# Fitting a minibinder to cytolethal distending toxin C

This site on bacterial cytolethal distending toxin C mixes acidic side chains with nonpolar ones. That poses a chemical problem: covering nonpolar surface is favorable, but stripping water from the neighboring carboxylates is costly. We follow a 65-residue minibinder, comparing each edit with the best design so far. All structures and outcomes here are computed, and none has been tested experimentally.

Target sequence: MKKIITLFFMFITLAFATPTGDLKDFTEMVSIRSLETGIFLSAFRDTSKDPIDQNWNIKEIVLSDELKQKDKLADELPFGYVQFTNPKESDLCLAILEDGTFGAKSCQDDLKDGKLETVFSIMPTTTSAVQIRSLVLESDECIVTFFNPNIPIQKRFGIAPCTLDPIFFAEVNELMIITPPLTAATPLE

Starting binder: SAEEIRQALKSFLGDNVGDPDLHEITFMHKKEFVEALDAGASDEELQAIFDQFKQAVAEYRAAQQ

A model of the two together, with the target as the first chain:
């Protein structure tokens, strides 16, 4: 009787312990930079002086079956889906807006509306750089930079058809680097 | 065919990605094309959308001169 009760209490105690191995890192904050230009991708460059707002958390998401059908490349490119969220406001996502400009919008509203303006797929390459594929149109466009000396360098972001052979012919302008956040000096505070 | 028109539009888009003002124009017209294609628009309707897209780019470039 006493030995059985002791074992039962030990199992109850172990059952209430939170497994730390399943906890995600609570800070997923990163900078996203063009390999071509080194300029970070931001929706808040003109509206915030806070360096934290120029970074992103990467939120892994699962699309419903209905929304996943809008990814015409889902079977060929099974890398999953992400949203890039503001580090200070988790429902504020990087978006390709209705006019084609980069901005921000509610992460949840975009999924509810089914516009997928905030939904991306990060595609690995044979390097440390990635392609960032957008689902907003035909799911085959990637974030790019472009050269135009009449446009400020920090505004030279757009989307264009992905190069789907990332080993040999991916253009440098469609390659992005996920780097430590702009607050690298800030954590030393 | 609709697929031939789609491939021609995709090639035209790739040739014109290098300007943010063109980016807005190309995005809006590609969005219209994709919506029409998904709605089952005829080849004639799809070609008309693509022709309007080409015209908008030509007008923008003429205005830059």
């Amino acid at each position: 009787m006493k030995k059985i009760i002791t074992l039962f209490f030990m199992f109850i105690t172990l059952a209430f312990a939170t497994p730390t191995g399943d906890l995600k890192d609570f800070t997923e904050m990163v900078s996203i930079r063009s390999l071509e230009t080194g300029i970070f991708l931001s929706a808040f460059r003109d509206t915030s002086k806070d360096p934290i707002d120029q970074n992103w958390n990467i939120k892994e998401i699962v699309l419903s079956d209905e929304l996943k059908q809008k990814d015409k490349l889902a079977d060929e490119l099974p890398f999953g889906y992400v949203q890039f969220t503001n580090p200070k406001e988790s429902d504020l996502c990087l978006a390709i807006l209705e006019d084609g400009t980069f901005g921000a919008k509610s992460c949840q509203d975009d999924l509810k509306d089914g516009k997928l303006e905030t939904v991306f797929s990060i595609m690995p390459t044979t390097t440390s750089a990635v392609q960032i594929r957008s689902l907003v149109l035909e799911s085959d466009e990637c974030i790019v930079t472009f050269f135009n000396p009449n446009i400020p360098i920090q505004k030279r972001f757009g989307i264009a058809p992905c190069t789907l052979d990332p080993i040999f012919f991916a253009e440098v302008n469609e390659l992005m680097i996920i780097t430590p956040p702009l607050t690298a000096a800030t954590p030393l505070e | 065919s609709a697929e031939e028109i789609r491939q021609a539009l995709k090639s035209f888009l790739g040739d014109n990605v290098g300007d943010p003002d063109l980016h807005e124009i190309t995005f809006m017209h590609k969005k219209e094309f994709v919506e029409a294609l998904d709605a089952g628009a005829s080849d004639e309707e799809l070609q008309a959308i693509f022709d309007q897209f080409k015209q908008a780019v030509a007008e923008y470039r003429a205005a830059q001169q």

## The binder's loop and second helix

The first design changes aspartate 19 to alanine in the loop. The starting binder has no reliably predicted placement, so its contacts are unknown. The edit is predicted to be affinity-neutral and is set aside. Ala19 makes no consistent contact with the target.

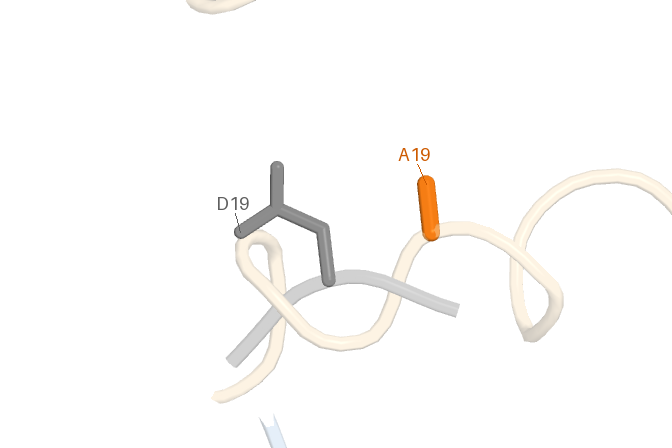
Aspartate 19 to alanine, with the old binder overlaid on the new pose, the old side chain gray and the new orange; target residues, blue elsewhere, are too distant to draw. Here and below, any dashes link polar atoms that lie close in one sampled model; the text counts only contacts that most of the models share.

Next comes lysine 31 to glutamate, in the second helix, again with no known contacts. I'd call this a loser for predicted binding. Placement stays uncertain, though extra negative charge plausibly suits an acidic site poorly.

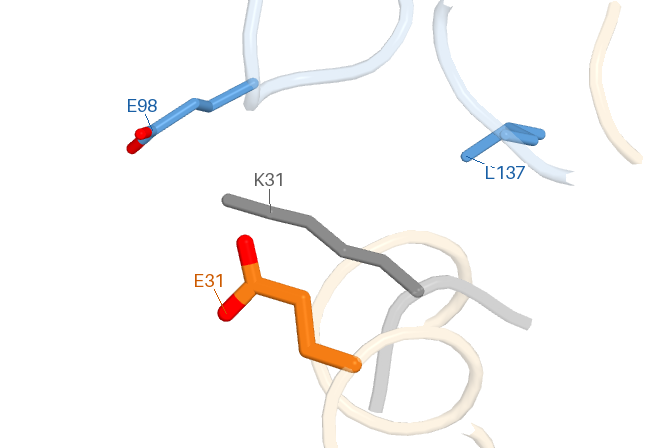
Lysine 31 to glutamate, with target Glu98 and Leu137.

Lysine 31 to glutamine substitutes an uncharged polar group. It gives a predicted affinity loss, with no trustworthy contacts to explain it.

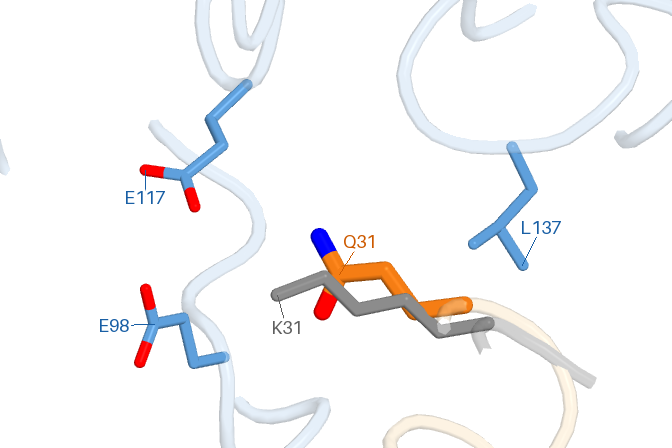
Lysine 31 to glutamine, with target Glu98, Glu117 and Leu137.

As for lysine 31 to isoleucine, the binder is expected to bind worse. Its position remains unresolved, so nonpolar bulk alone seems insufficient here.

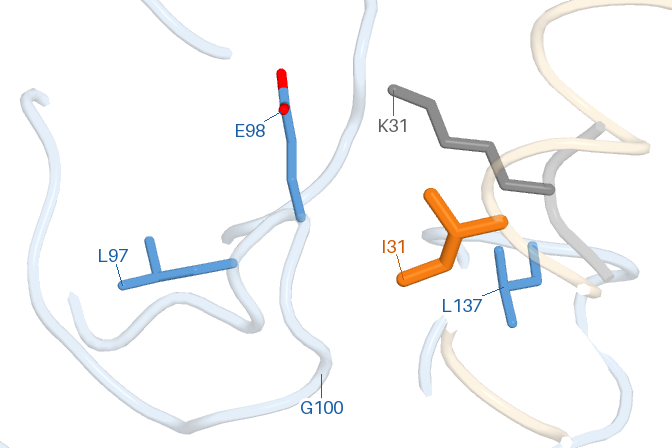
Lysine 31 to isoleucine, with target Leu97, Glu98, Gly100 and Leu137.

Phenylalanine 27 to histidine puts a smaller, polar ring in the same helix. This is predicted to reduce affinity, and the complex is again too uncertain to show why.

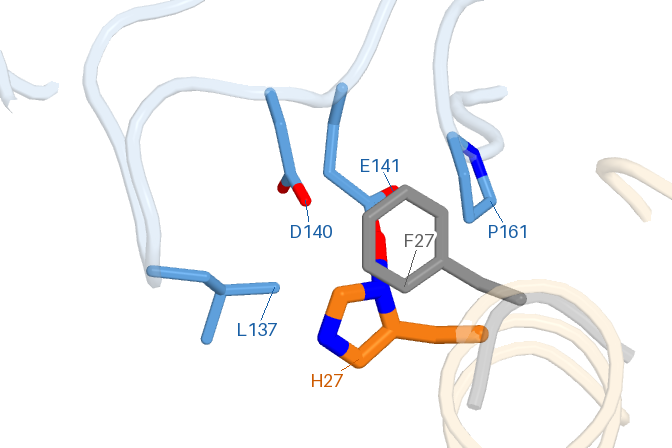
Phenylalanine 27 to histidine, with the old binder overlaid on the new pose, and target Leu137, Asp140, Glu141 and Pro161.

Lysine 31 to arginine keeps the charge but changes its shape. I'd call it a predicted winner, and it becomes the best design so far. The binder now has a credible placement, with Arg31 lying against target Leu137 and forming a salt bridge to Glu117. Its long side chain and flat tip probably suit this mixed surface.

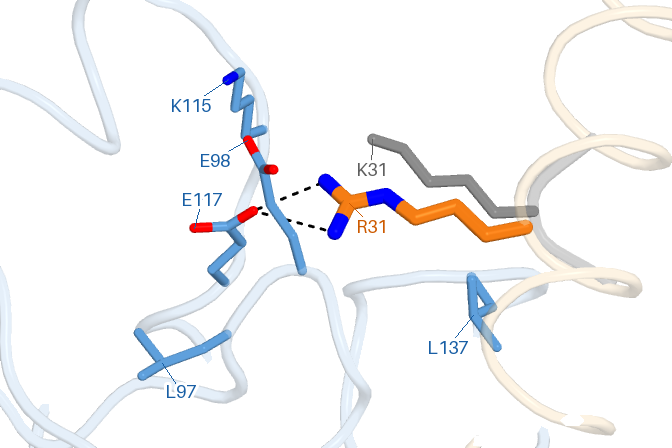
Lysine 31 to arginine, with target Glu98, Lys115, Glu117 and Leu137.

## Binder positions 27 and 6

The next edit is phenylalanine 27 to arginine. The ring sits among target Ile96, Val136, Leu137 and Ile159, and against Glu98, Asp99 and Gly100. Predicted affinity falls, and the placement becomes unreliable. Despite its acidic edge, this patch probably prefers a nonpolar occupant.

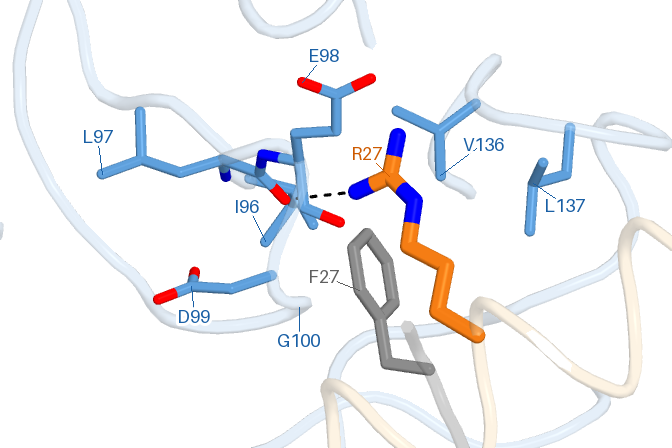
Phenylalanine 27 to arginine, with target Ile96, Asp99, Val136 and Leu137.

Arginine 6 to lysine alters a first-helix residue that pairs with target Glu138 and lies near the like-charged Lys72. The binder is expected to bind far worse, and no dependable placement survives. At this stage, the complex may rely on arginine's reach or hydrogen-bonding geometry.

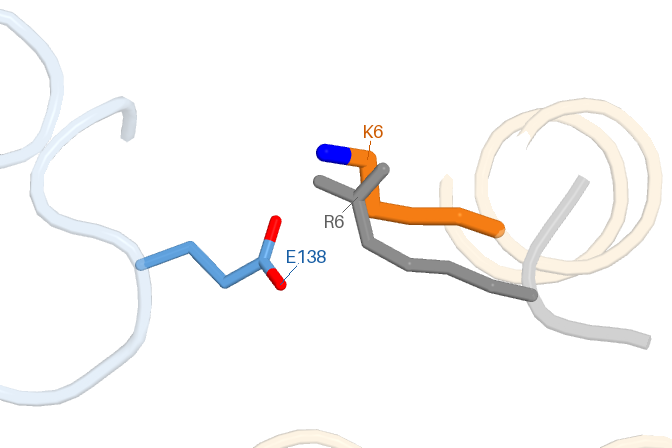
Arginine 6 to lysine, with target Glu138.

Arginine 6 to alanine removes the charge that faces both those target residues. The prediction is a large reduction in affinity, again without a clear placement. Any relief from Lys72 apparently cannot make up for losing the Glu138 pairing.

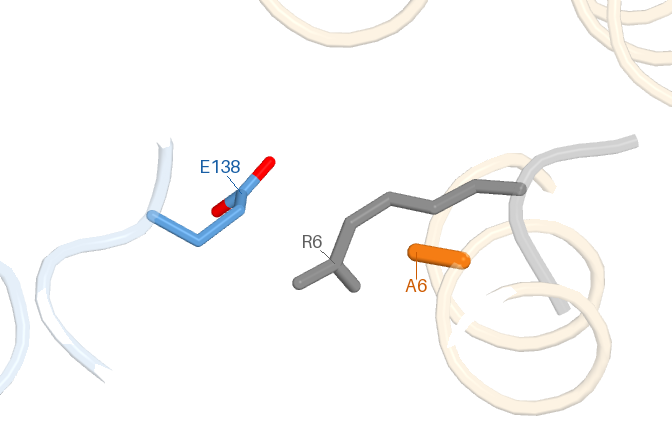
Arginine 6 to alanine, with target Glu138.

Phenylalanine 27 to tyrosine adds a hydroxyl to the ring in the nonpolar patch. I'd expect this one to lose binding strength. Tyr27 keeps much of the packing but misses target Ile96 and Val136, while binder His23 loses its hydrogen bond to the Ile159 backbone. The hydroxyl probably keeps the ring from seating fully.

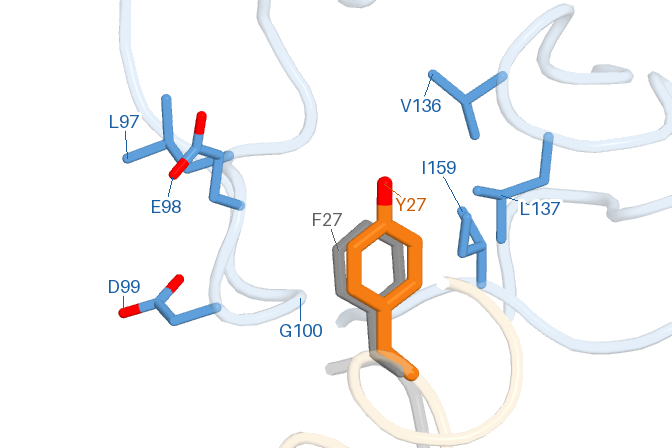
Phenylalanine 27 to tyrosine, with target Asp99, Val136, Leu137 and Ile159.

## Around target Asp99 and Pro161

Glutamate 24 to arginine reverses a second-helix charge that pairs with target Lys155 but sits close to Asp99. The result is a predicted affinity gain, and the edit is carried forward. Arg24 only grazes Asp99, so relief of repulsion is a likelier explanation than new attraction. Elsewhere, binder Arg6 settles against target Glu138, and Phe27 loses touch with Glu98.

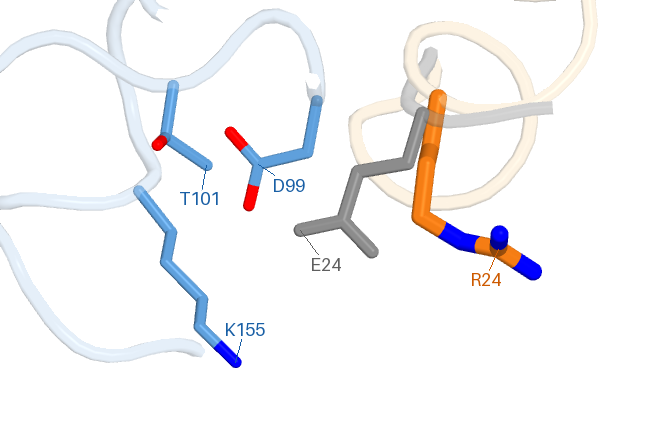
Glutamate 24 to arginine, with target Asp99, Thr101 and Lys155.

Leucine 13 to arginine replaces a first-helix residue resting on target Pro161. The binder is expected to bind about as well as before, so leucine stays. Arg13 hardly reaches Pro161. Changes elsewhere may cancel: binder Gly18 gains a backbone hydrogen bond to target Asn148, for example, while Lys30 loses its salt bridge to Asp140.

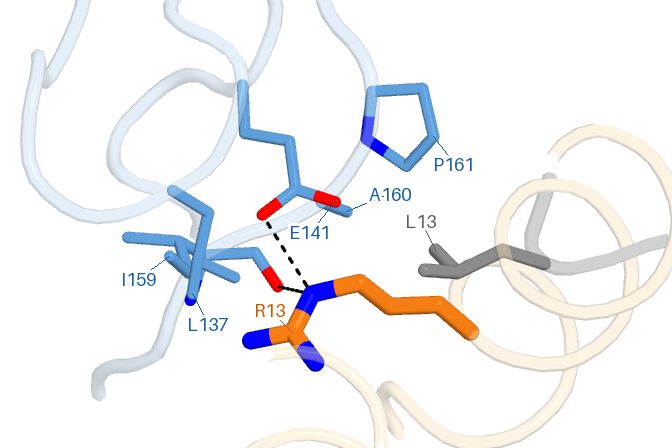
Leucine 13 to arginine, with target Ile159, Ala160 and Pro161.

## The acidic cluster beside target Leu137

Lysine 30 to tyrosine changes a second-helix residue that lies against target Leu137 and forms salt bridges with Glu138, Asp140 and Glu141. It is predicted to enhance affinity greatly, giving the new best design so far. Tyr30 covers Leu137 and Glu138 and hydrogen-bonds to both glutamates, while binder Lys10 gains salt bridges to them. The likely benefit is a division of labor, with the ring covering surface and Lys10 supplying charge. Some packing elsewhere is lost, including binder Leu13 on Pro161.

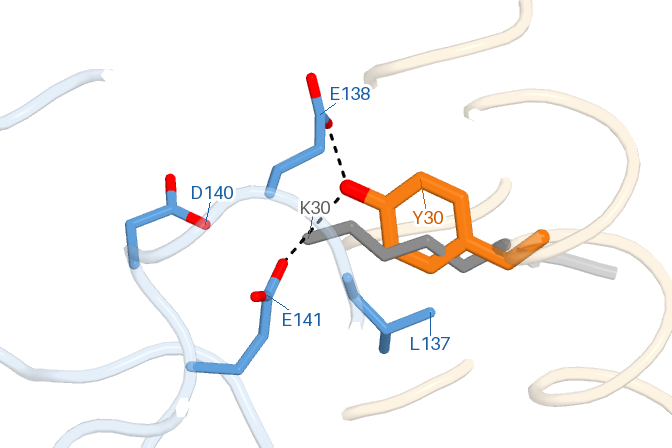
Lysine 30 to tyrosine, with target Leu137, Glu138, Asp140 and Glu141.

Tyrosine 30 to arginine exchanges that ring and its hydrogen bonds for a positive charge. I'd call it a loser in predicted affinity. Arg30 touches target Leu137 and pairs with Glu138 and Glu141, but it no longer lies against Glu138, and binder Lys10 loses its bridge there. The ring seems more useful than a second charge competing for the same carboxylates.

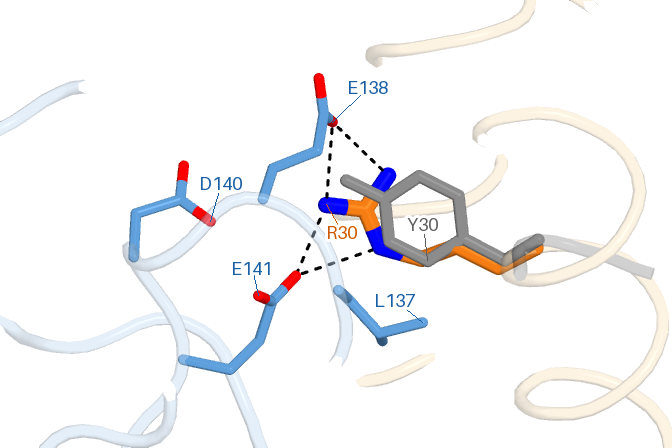
Tyrosine 30 to arginine, with target Leu137, Glu138, Asp140 and Glu141.

## The loop and the flanking charges

Glycine 18 to leucine adds a side chain where the binder's loop makes a backbone hydrogen bond to target Asn148. Predicted affinity drops. That bond disappears, Leu18 only brushes target Phe146 and Phe147, and binder Val17 leaves Gly158. Although other packing appears, the loop may need glycine's flexibility to sit properly.

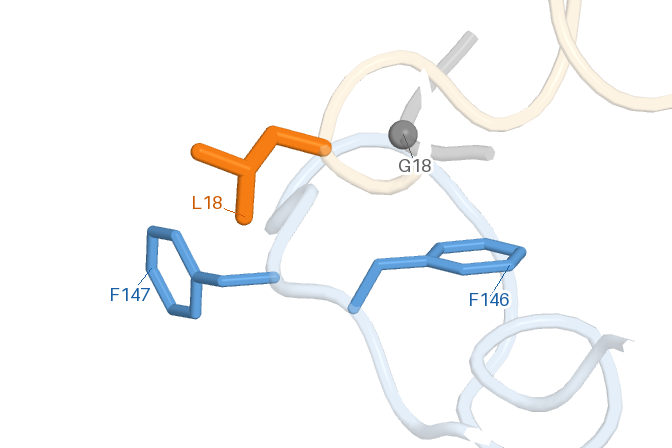
Glycine 18 to leucine, with target Phe146 and Phe147.

Arginine 6 to lysine returns, now with Arg24 and Tyr30 present and Arg6 both touching and pairing with target Glu138. This time the binder is expected to bind about as well, and arginine stays. Lys6 keeps both interactions, near target Lys72, although binder Lys10 loses its glutamate bridges and Tyr30 its hydrogen bond to Glu138. A better-anchored interface probably tolerates what the earlier one could not.

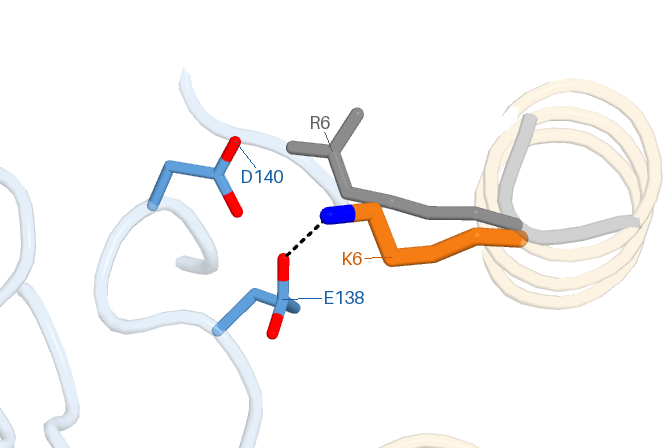
Arginine 6 to lysine, with target Glu138 and Asp140.

Lysine 10 to arginine changes the first-helix residue that bridges target Glu138, Asp140 and Glu141 and rests on Pro161. The edit is predicted to be neutral and is not kept. Arg10 retains only Asp140 and Pro161, and binder Tyr30 loses its hydrogen bond to Glu141. The contacts do not explain why this costs so little.

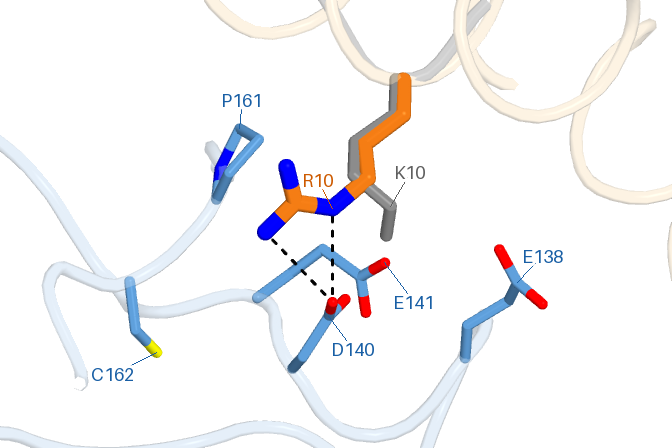
Lysine 10 to arginine, with target Glu138, Asp140, Glu141 and Pro161.

Arginine 31 to histidine shortens the residue that spans target Leu137 and Glu117. I'd call it neutral for predicted binding, so arginine remains. His31 keeps the Leu137 contact without the salt bridge, suggesting that the bridge is dispensable in this more developed interface.

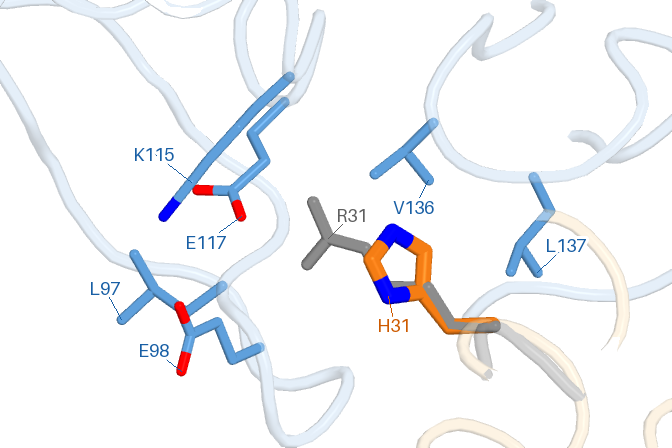
Arginine 31 to histidine, with target Glu98, Glu117 and Leu137.

## What this target asks of a binder

The best design overall carries lysine 31 to arginine, glutamate 24 to arginine and lysine 30 to tyrosine. It has a confidently modelled interface and is predicted to bind far better than the start.

Final binder: SAEEIRQALKSFLGDNVGDPDLHRITFMHYREFVEALDAGASDEELQAIFDQFKQAVAEYRAAQQ

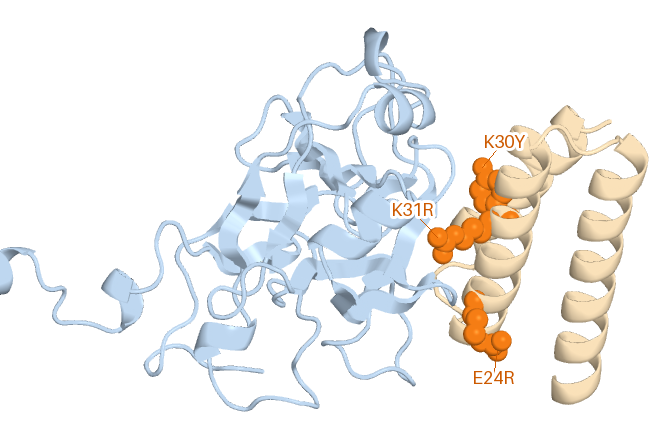
The final complex, with the target pale blue, the binder pale orange and the changed side chains as orange spheres.

The predictions favor two aromatic anchors on the binder: phenylalanine at 27, seated among target Ile96, Val136, Leu137 and Ile159, and tyrosine at 30, covering Leu137 while hydrogen-bonding to Glu138 and Glu141. They favor arginine at 24 beside target Asp99, and at 31 across Leu137 and Glu117, where histidine also serves in the finished interface. Binder positions 6 and 10 face the acidic cluster and accept either lysine or arginine by then, though arginine at 6 is the safer choice. Glycine at 18 suits the loop, beside binder Val17, which lies against target Val144, Phe146 and Gly158.

The predictions argue against polar or charged side chains at 27, leucine at 18, glutamate at 24, and glutamate, glutamine or isoleucine at 31. At 30, they favor the ring over a positive charge, even with target carboxylates all around it.